# Mutating a nanobody against a FeoA-like domain

The starting design is a 125-residue nanobody (VHH) that meets its target through its CDR2 and CDR3 loops. The target is a ferrous iron transporter FeoA-like domain-containing protein from Chromatiaceae.

Target sequence: MDQRVSTSLTLAQLPVGACAVVTRIVGGHELHRKLRGLGIRLGTELRVEHRRGSGLVVSAGNTRIALGGGIVEKLTVSRLDQPS

Starting nanobody: DVQLVESGGGLVQPGGSLRLSCAASGRSLSNDVIGWFRQAPGKEREFVVAILQNIIIPDAVSLEGRFTISRDNAKNTVYLQINSLRPEDTAVYYCASVPRSRAPNLVDLANMEYWGQGTLVTVSS

In silico complex, binder last:
């Protein structure tokens, strides 16, 4: 049985409505600190709410977070199943 | 209700390996986040690695390639393979879980709903 992480994407590649979990943040200490101040770190589940220019508005639980295009390209995520 | 029981800890020499098990009962945890945490003497409990479905959520410790998580849903069991053990890996290792729907951060220690009793790993110097 393959036990490795399946498909990884950047947050920028997700369609509206997708859910994903953050598995990597590509950047230095300053970016990690900035994202943590926004409530985003490894293991945060995000839902893409809508696009805004080159960036996204996402939600983490009941909190909406606006992310610029430079940031959404630095978040590695894995898609989660969306039951419906 | 859900119970988690860790096993597989013990005394090992540096460079050795251990495989820890976390057996779950009560219900299937296939849609829960199941993670491993550890607490070294005198330190706070810290996240090591977790799994949700087939997605592995690593921390810096697990990114060194020494910690590998896997699961067997038929046995409702999650495993942690620890290789190349070092004295600083000495800790009590805990399995914990939370249903995905209950937490916006899936690996935050504060969000875990169920905890095992822990299994001690001692790496001799």
């Amino acid at each position: 049985m393959d036990q490795r992480v399946s498909t990884s994407l950047t947050l920028a590649q997700l369609p509206v409505g997708a859910c994903a979990v953050v598995t990597r943040i590509v950047g230095g200490h300053e970016l990690h600190r900035k994202l943590r101040g926004l409530g985003i770190r490894l293991g945060t589940e995000l839902r893409v709410e809508h696009r805004r220019g080159s960036g996204l508005v996402v939600s983490a639980g009941n909190t909406r977070i606006a992310l610029g295009g430079g940031i959404v390209e630095k978040l590695t995520v894995s898609r989660l199943d969306q039951p419906s | 209700d859900v119970q988690l029981v860790e096993s597989g800890g013990g005394l090992v020499q540096p460079g050795g390996s251990l495989r820890l098990s976390c057996a779950a009962s009560g219900r299937s945890l296939s849609n829960d986040v199941i993670g491993w945490f550890r607490q070294a003497p005198g330190k706070e409990r810290e996240f090591v690695v977790a799994i949700l479905q087939n997605i592995i959520i690593p921390d810096a410790v697990s990114l060194e390639g020494r910690f590998t998580i896997s699961r067997d849903n038929a046995k409702n069991t999650v495993y942690l393979q620890i290789n190349s053990l070092r004295p600083e890996d000495t800790a009590v290792y805990y399995c914990a879980s939370v249903p995905r729907s209950r937490a916006p951060n899936l690996v935050d220690l504060a969000n875990m709903e169920y905890w095992g009793q822990g299994t001690l790993v001692t790496v001799s110097s």

All structures and binding changes here are computed predictions, with nothing measured. Numbering runs sequentially along each chain, without an antibody scheme.

In CDR2, the binder's L52, I55 and I57 cover a largely hydrophobic target patch around V21, S78 and L80. In CDR3, P104 and L106 form backbone hydrogen bonds with the target strand at E45 and G43, while N105 bonds to T44. The binder's R100 and D108 make salt bridges with target E45 and R41, respectively.

Each step mutates the reference, meaning the best design so far.

## Step 1: N54G and L109P

Are N54G and L109P a good or bad idea for binding?

Result: Good idea; predicted affinity rises. N54 in CDR2 only grazes target R4, V5 and S6, and neither G54 nor either residue at CDR3 position 109 holds a steady contact. Elsewhere, the binder's F47 gains packing on target L42, while P104 loses its backbone bond. Altered loop shape may explain the gain, though neither mutation can be credited alone. Both enter the reference.

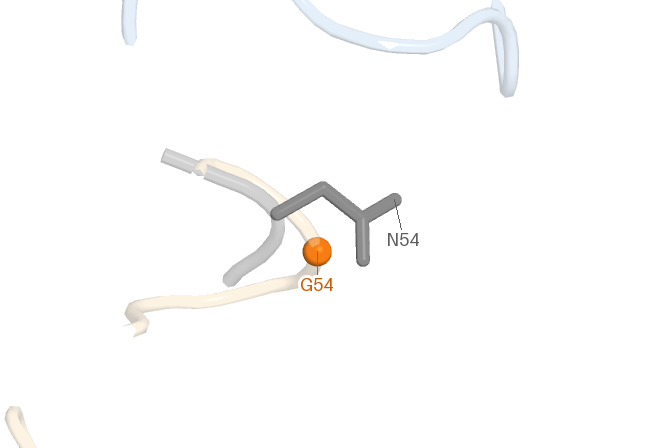
N54G, with no target residue close enough to draw; close-ups show old side chains gray, new ones orange and target residues blue. In every panel, a dashed line is a polar contact in that particular model; the discussion ignores those that don't recur across predictions.

## Step 2: N105D

What would you expect from N105D?

Result: Expect weaker binding. The binder's N105 hydrogen-bonds to target T44 and the L42 backbone, and rests against G43. Aspartate trades these for packing and a salt bridge with R41. Its side chain cannot donate hydrogen bonds, which may matter more here than pairing charges. The reference keeps N105.

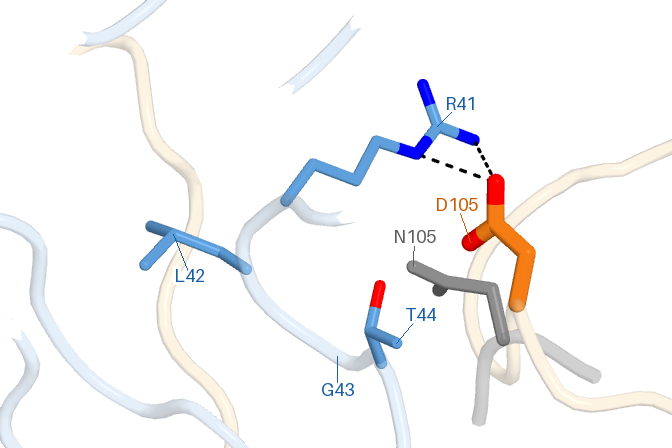
N105D beside target R41, L42, G43 and T44.

## Step 3: R100W

Is R100W better, worse or a tie?

Result: Much worse, by prediction. The binder's R100 pairs with target E45, bonds to the D81 backbone and lies against L80 and P83. Tryptophan replaces that flexible, charged reach with a rigid ring system, and the variant has no reliable placement.

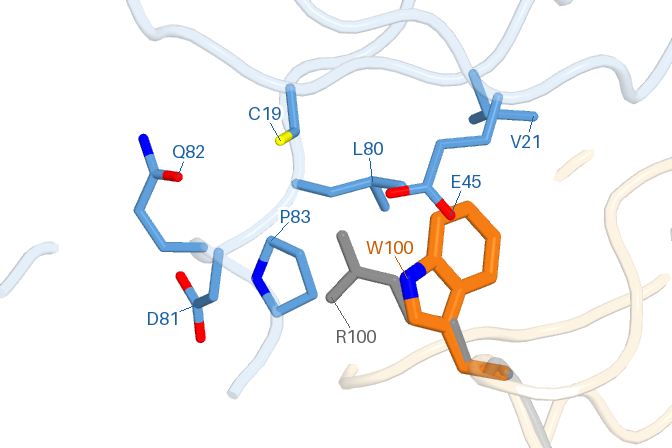
R100W overlaid on the reference pose, near target E45, L80, D81 and P83.

## Step 4: Q53I and L106Y

Is pairing Q53I with L106Y a good or bad idea?

Result: Bad idea; predicted binding drops sharply, leaving the pose uncertain. The binder's Q53 only brushes target D81, whereas L106 sits against V21 and shares a backbone bond with G43. A bulky, polar-tipped tyrosine may disturb that fit, though Q53I could contribute.

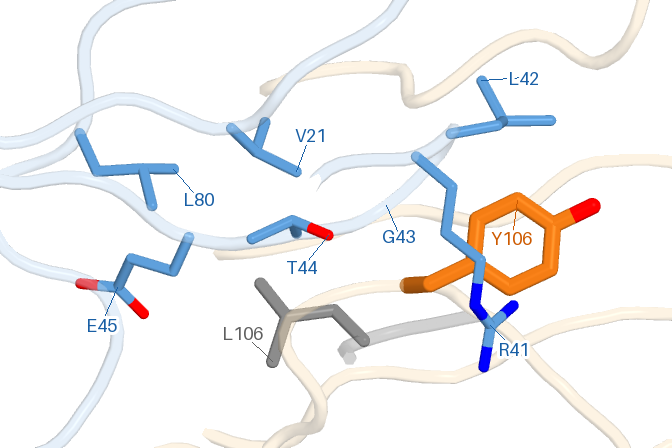
L106Y overlaid on the reference pose, near target V21, G43 and E45.

## Step 5: R100K

What should happen with R100K?

Result: Expect far weaker binding, with no dependable pose. Lysine keeps the positive charge but lacks arginine's broad hydrogen-bonding head, which may be what lets R100 reach both target E45 and the D81 backbone. Charge alone seems insufficient.

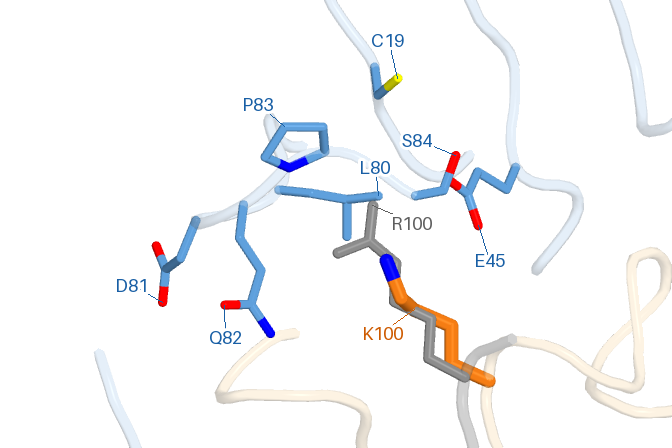
R100K near target E45, L80, D81 and P83.

## Step 6: N105M and L106N

Better, worse or tie for N105M with L106N?

Result: Predicted to be far worse, without a settled pose. Methionine removes the amide that bonds to target L42 and T44, while asparagine puts a polar group where leucine meets V21. Either mismatch could be responsible.

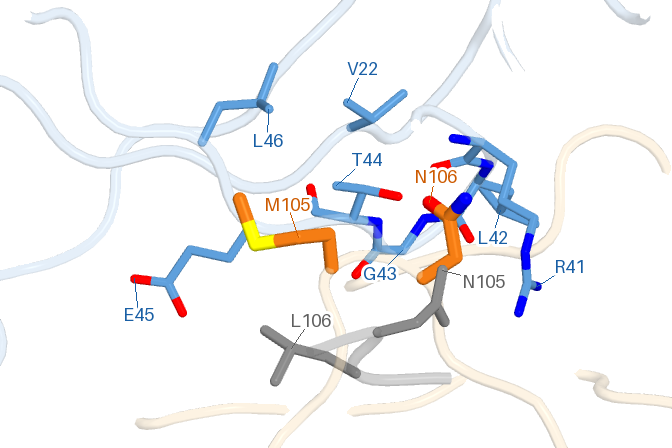
N105M and L106N overlaid on the reference pose, along target R41 to E45.

## Step 7: L106H

Is L106H a good or bad idea?

Result: Bad idea; modelled affinity falls steeply, and no convincing pose emerges. This time the binder's position 106 changes alone. Histidine, tyrosine and asparagine are all more polar than leucine, suggesting that the surface at target V21 prefers an aliphatic partner.

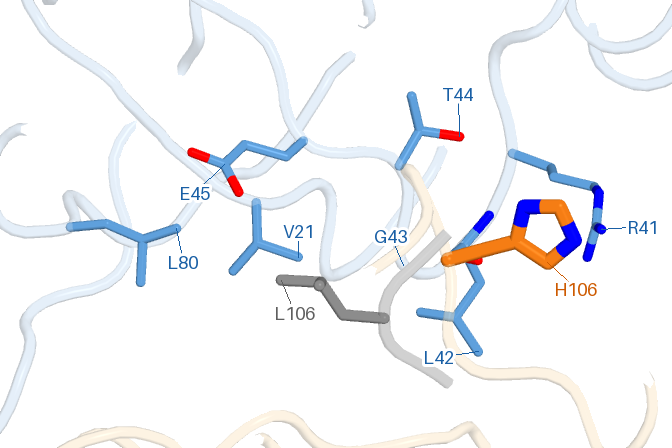
L106H overlaid on the reference pose, near target V21, G43 and E45.

## Step 8: I55M and V107L

What would you expect from I55M plus V107L?

Result: Expect much weaker binding, with placement unresolved. The binder's I55 rests on target S6, S78 and L80, and V107 on L42 and G43. Both replacements stay hydrophobic but are longer and lose the branch next to the backbone, so shape may matter at either site.

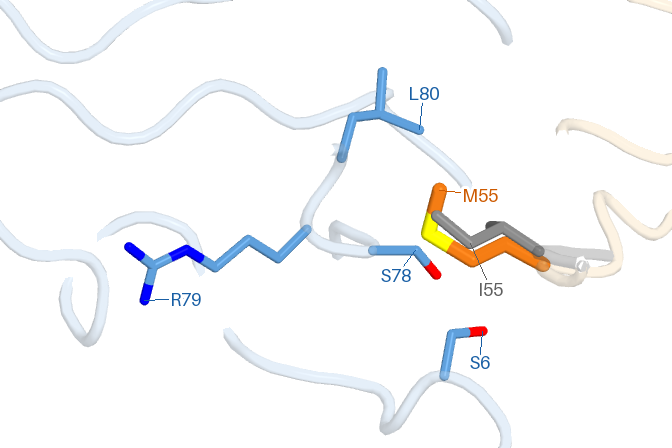
I55M overlaid on the reference pose, near target S6, S78 and L80.

## Step 9: Q53R and N105Q

Is Q53R with N105Q better, worse or a tie?

Result: Better, as predicted binding strengthens. Where the binder's Q53 skims target D81, R53 hydrogen-bonds to the L80 backbone. Q105 keeps the T44 bond, exchanges the L42 backbone for that of G39, and packs against R41 and T44. P104 also regains its backbone bond to target E45, although R100 loses its bond to D81. Longer hydrogen-bond donors plausibly suit both sites, but their contributions cannot be separated. Both join the reference.

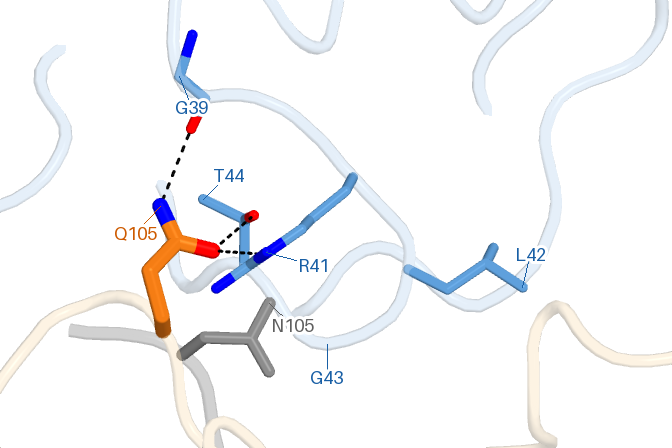
N105Q among target G39, R41, L42 and T44.

## Step 10: Q105Y

Good or bad idea: Q105Y?

Result: Bad idea; predicted affinity plunges, and the pose becomes unreliable. The binder's glutamine links target G39 and T44. Tyrosine can also hydrogen-bond, but its stiff ring probably cannot position the hydroxyl to stand in for the amide.

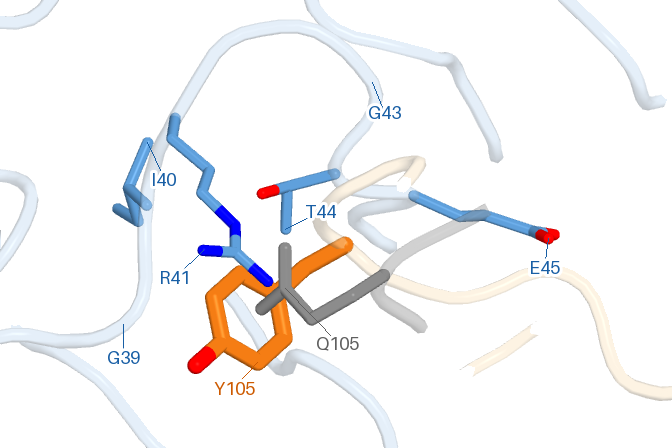
Q105Y overlaid on the reference pose, near target G39, R41 and T44.

## Step 11: I55V and R100L

What should I55V with R100L do?

Result: Expect a large loss of binding and no clear pose. Valine shortens the side chain covering target V21 and S78, and leucine cannot form the salt bridge with E45. Earlier substitutions cast suspicion on R100L, but I55V is not tested alone.

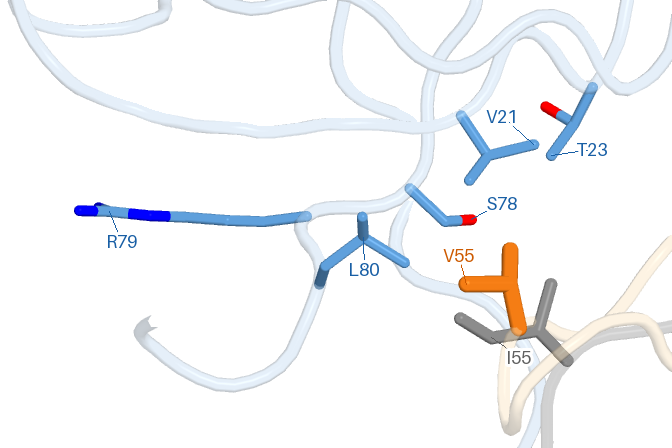
I55V near target V21, S78 and L80.

## Step 12: I55H and P104Q

Better, worse or tie for I55H with P104Q?

Result: Far worse in the prediction, with no trustworthy placement. Histidine brings polarity to the contact with target V21. The binder's P104 nestles against target A60 and G61 while its backbone bonds to E45, and glutamine may loosen this stretch of CDR3. Either could account for the drop.

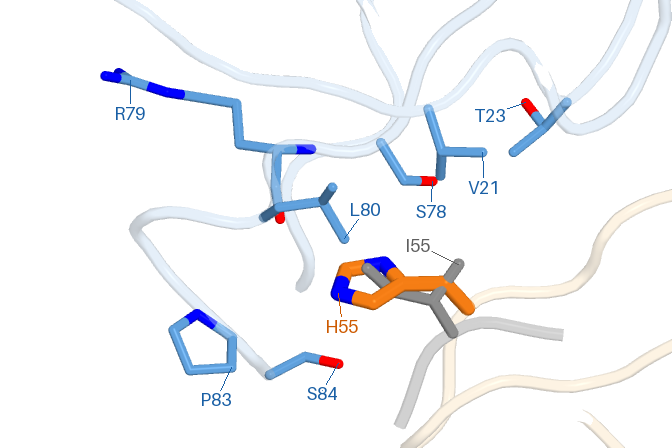
I55H near target V21, T23, S78 and L80.

## Step 13: Q105D and V107M

Are Q105D and V107M a good or bad idea?

Result: Bad idea; computed binding weakens greatly, and the pose is in doubt. Aspartate cannot donate glutamine's bond to the target G39 backbone, echoing step 2. The binder's V107 now only grazes target L42 and G43, but a longer methionine could also interfere.

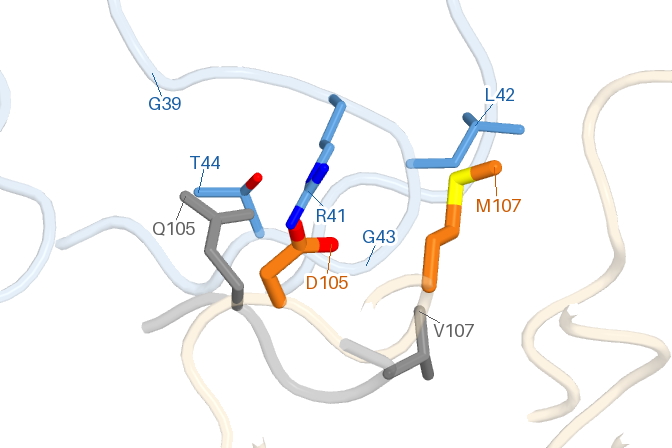
Q105D and V107M overlaid on the reference pose, near target G39, R41, L42 and T44.

## Step 14: P104T and Q105N

What would you expect from P104T plus Q105N?

Result: Expect much weaker binding, without a firm pose. Asparagine shortens the reach toward target G39, but earlier references accommodate it. That points tentatively to threonine, which removes the proline ring lying against target A60 and G61.

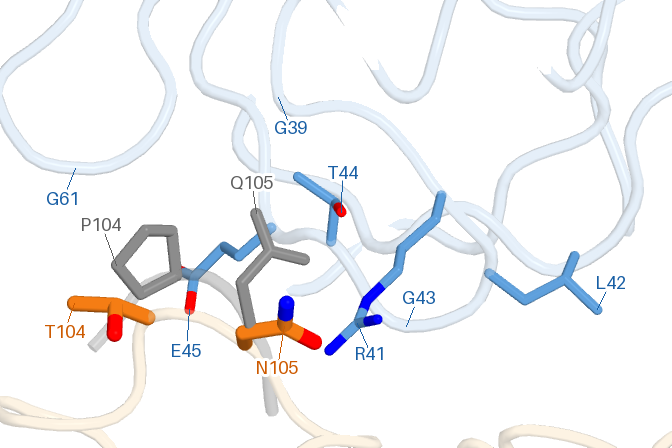
P104T and Q105N near target G39, T44, E45 and G61.

## Step 15: P58L and D108N

Is P58L with D108N better, worse or a tie?

Result: Predicted to be much worse, with uncertain placement. The binder's P58 touches target T23, and leucine may relax CDR2 there. D108N keeps roughly the same shape but removes the charge that pairs with target R41. Their effects are not separated.

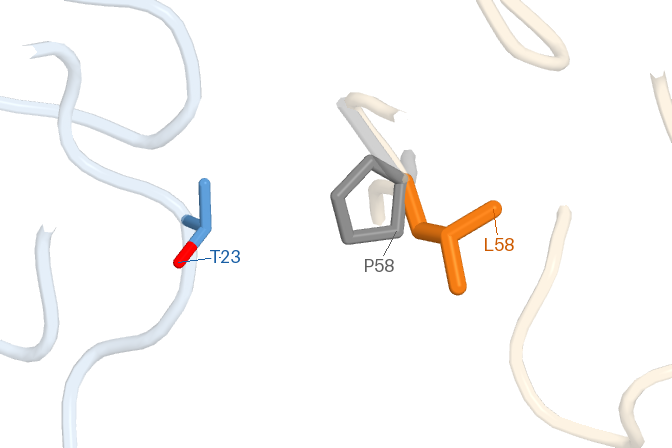
P58L overlaid on the reference pose, beside target T23.

## Step 16: A103S

Is A103S a good or bad idea?

Result: Good idea; predicted affinity increases. Neither alanine nor serine at this CDR3 position steadily touches the target, and the binder's R100 actually loses its E45 salt bridge and L80 packing. The contacts do not explain the gain. A103S enters the reference.

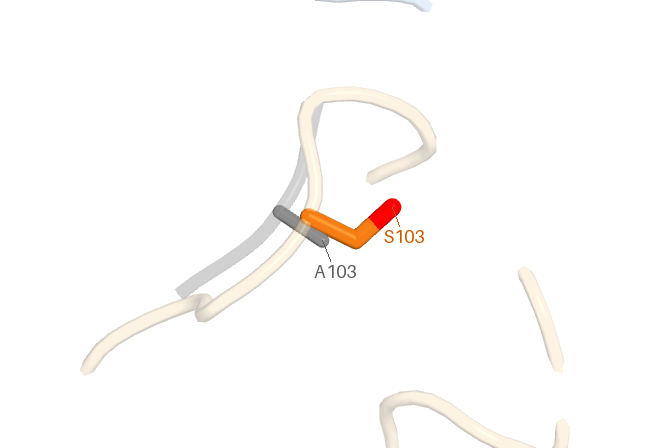
A103S, with no target residue close enough to draw.

## Step 17: P58F and P104K

What should happen with P58F and P104K?

Result: Expect far weaker binding and no credible pose. Phenylalanine adds bulk at target T23, and lysine puts a long, charged chain by A60 and G61. Both remove prolines, so lost loop rigidity is a possible cause.

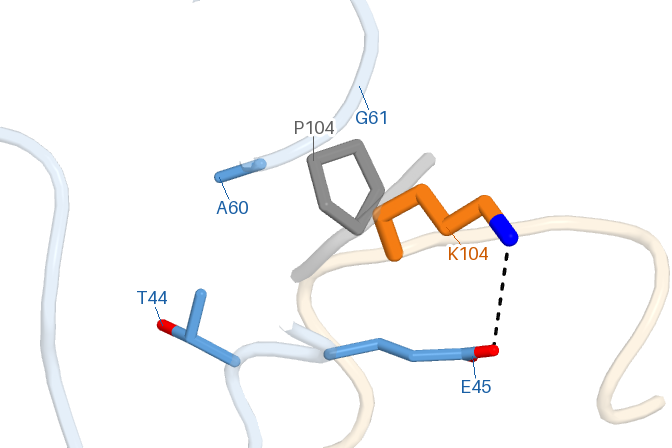
P104K near target T44, E45, A60 and G61.

## Step 18: P104S and D108G

Better, worse or tie for P104S with D108G?

Result: Much worse, by prediction, with the pose unsettled. Serine offers less nonpolar surface to target A60 and G61, and glycine abolishes the R41 salt bridge. Both could also make CDR3 more flexible.

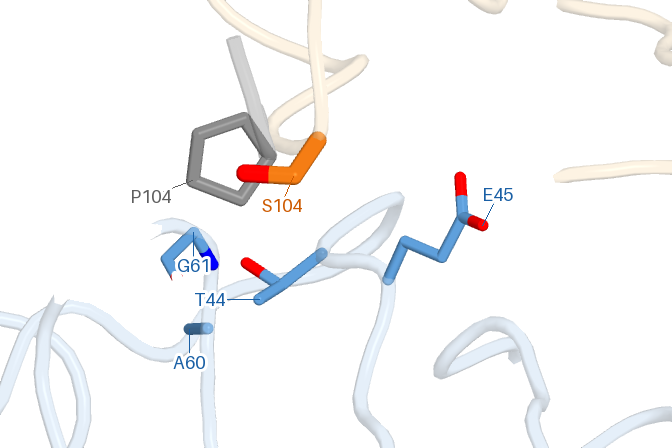
P104S near target T44, E45, A60 and G61.

## Step 19: I56Y and P104M

Are I56Y and P104M a good or bad idea?

Result: Bad idea; predicted binding falls sharply. Tyrosine, like isoleucine, only brushes target T23. M104 keeps the E45 backbone bond and the A60 and G61 contacts, and adds packing on E45. The binder's R100 recovers its salt bridge, but I57 leaves target V21 and Q105 disengages from R41. Those losses may outweigh the gains, though neither mutation can be singled out. The reference stays unchanged.

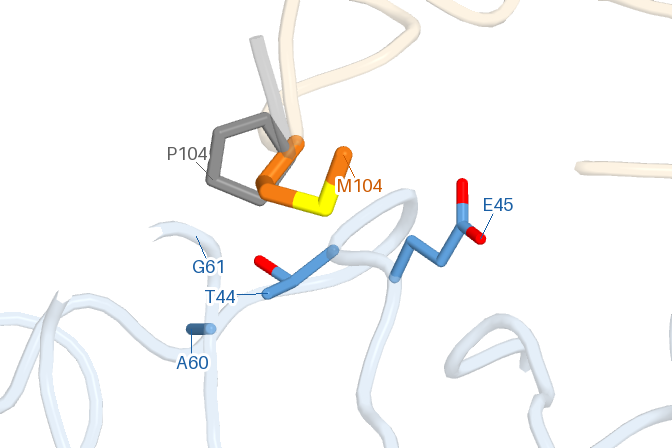
P104M near target T44, E45, A60 and G61.

## The final design

The best design is the reference from step 16, carrying Q53R, N54G, A103S, N105Q and L109P. It is predicted to bind far better than the start, with a confidently modelled interface.

Final nanobody: DVQLVESGGGLVQPGGSLRLSCAASGRSLSNDVIGWFRQAPGKEREFVVAILRGIIIPDAVSLEGRFTISRDNAKNTVYLQINSLRPEDTAVYYCASVPRSRSPQLVDPANMEYWGQGTLVTVSS

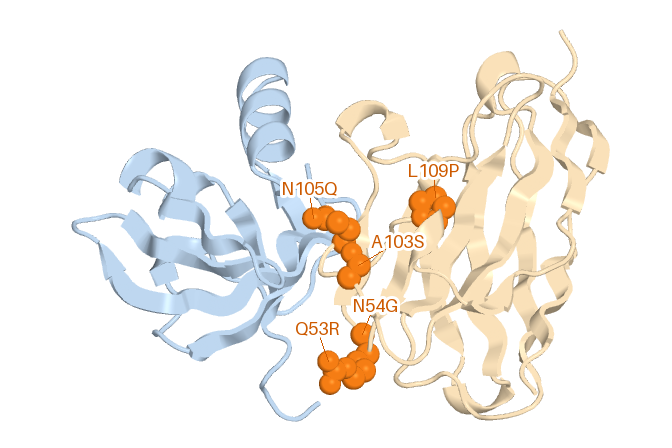
The final complex, with the target pale blue, the binder pale orange and side chains that differ from the start as orange spheres.

## What does this target want from a binder?

The predictions favor a CDR3 that makes backbone bonds with target G43 and E45. Along it, they favor proline at 104 against A60 and G61, a neutral amide at 105 reaching G39, R41 and T44, leucine at 106 against V21, and aspartate at 108 opposite R41.

In CDR2, they favor hydrophobic L52, I55 and I57 over target L80 and V21, P58 against T23, and R53 donating a bond to the L80 backbone. Support for R53, I55, P58, P104 and D108 comes from contacts and paired mutations, so their individual importance is less certain.

The predictions argue against aspartate or tyrosine at binder position 105, polar residues at 106, and replacing P104. They also favor keeping R100, although it has no steady contact in the final design and its replacements are tested only earlier. Added salt bridges do not guarantee stronger predicted binding, while small changes beside the contacting residues can improve it.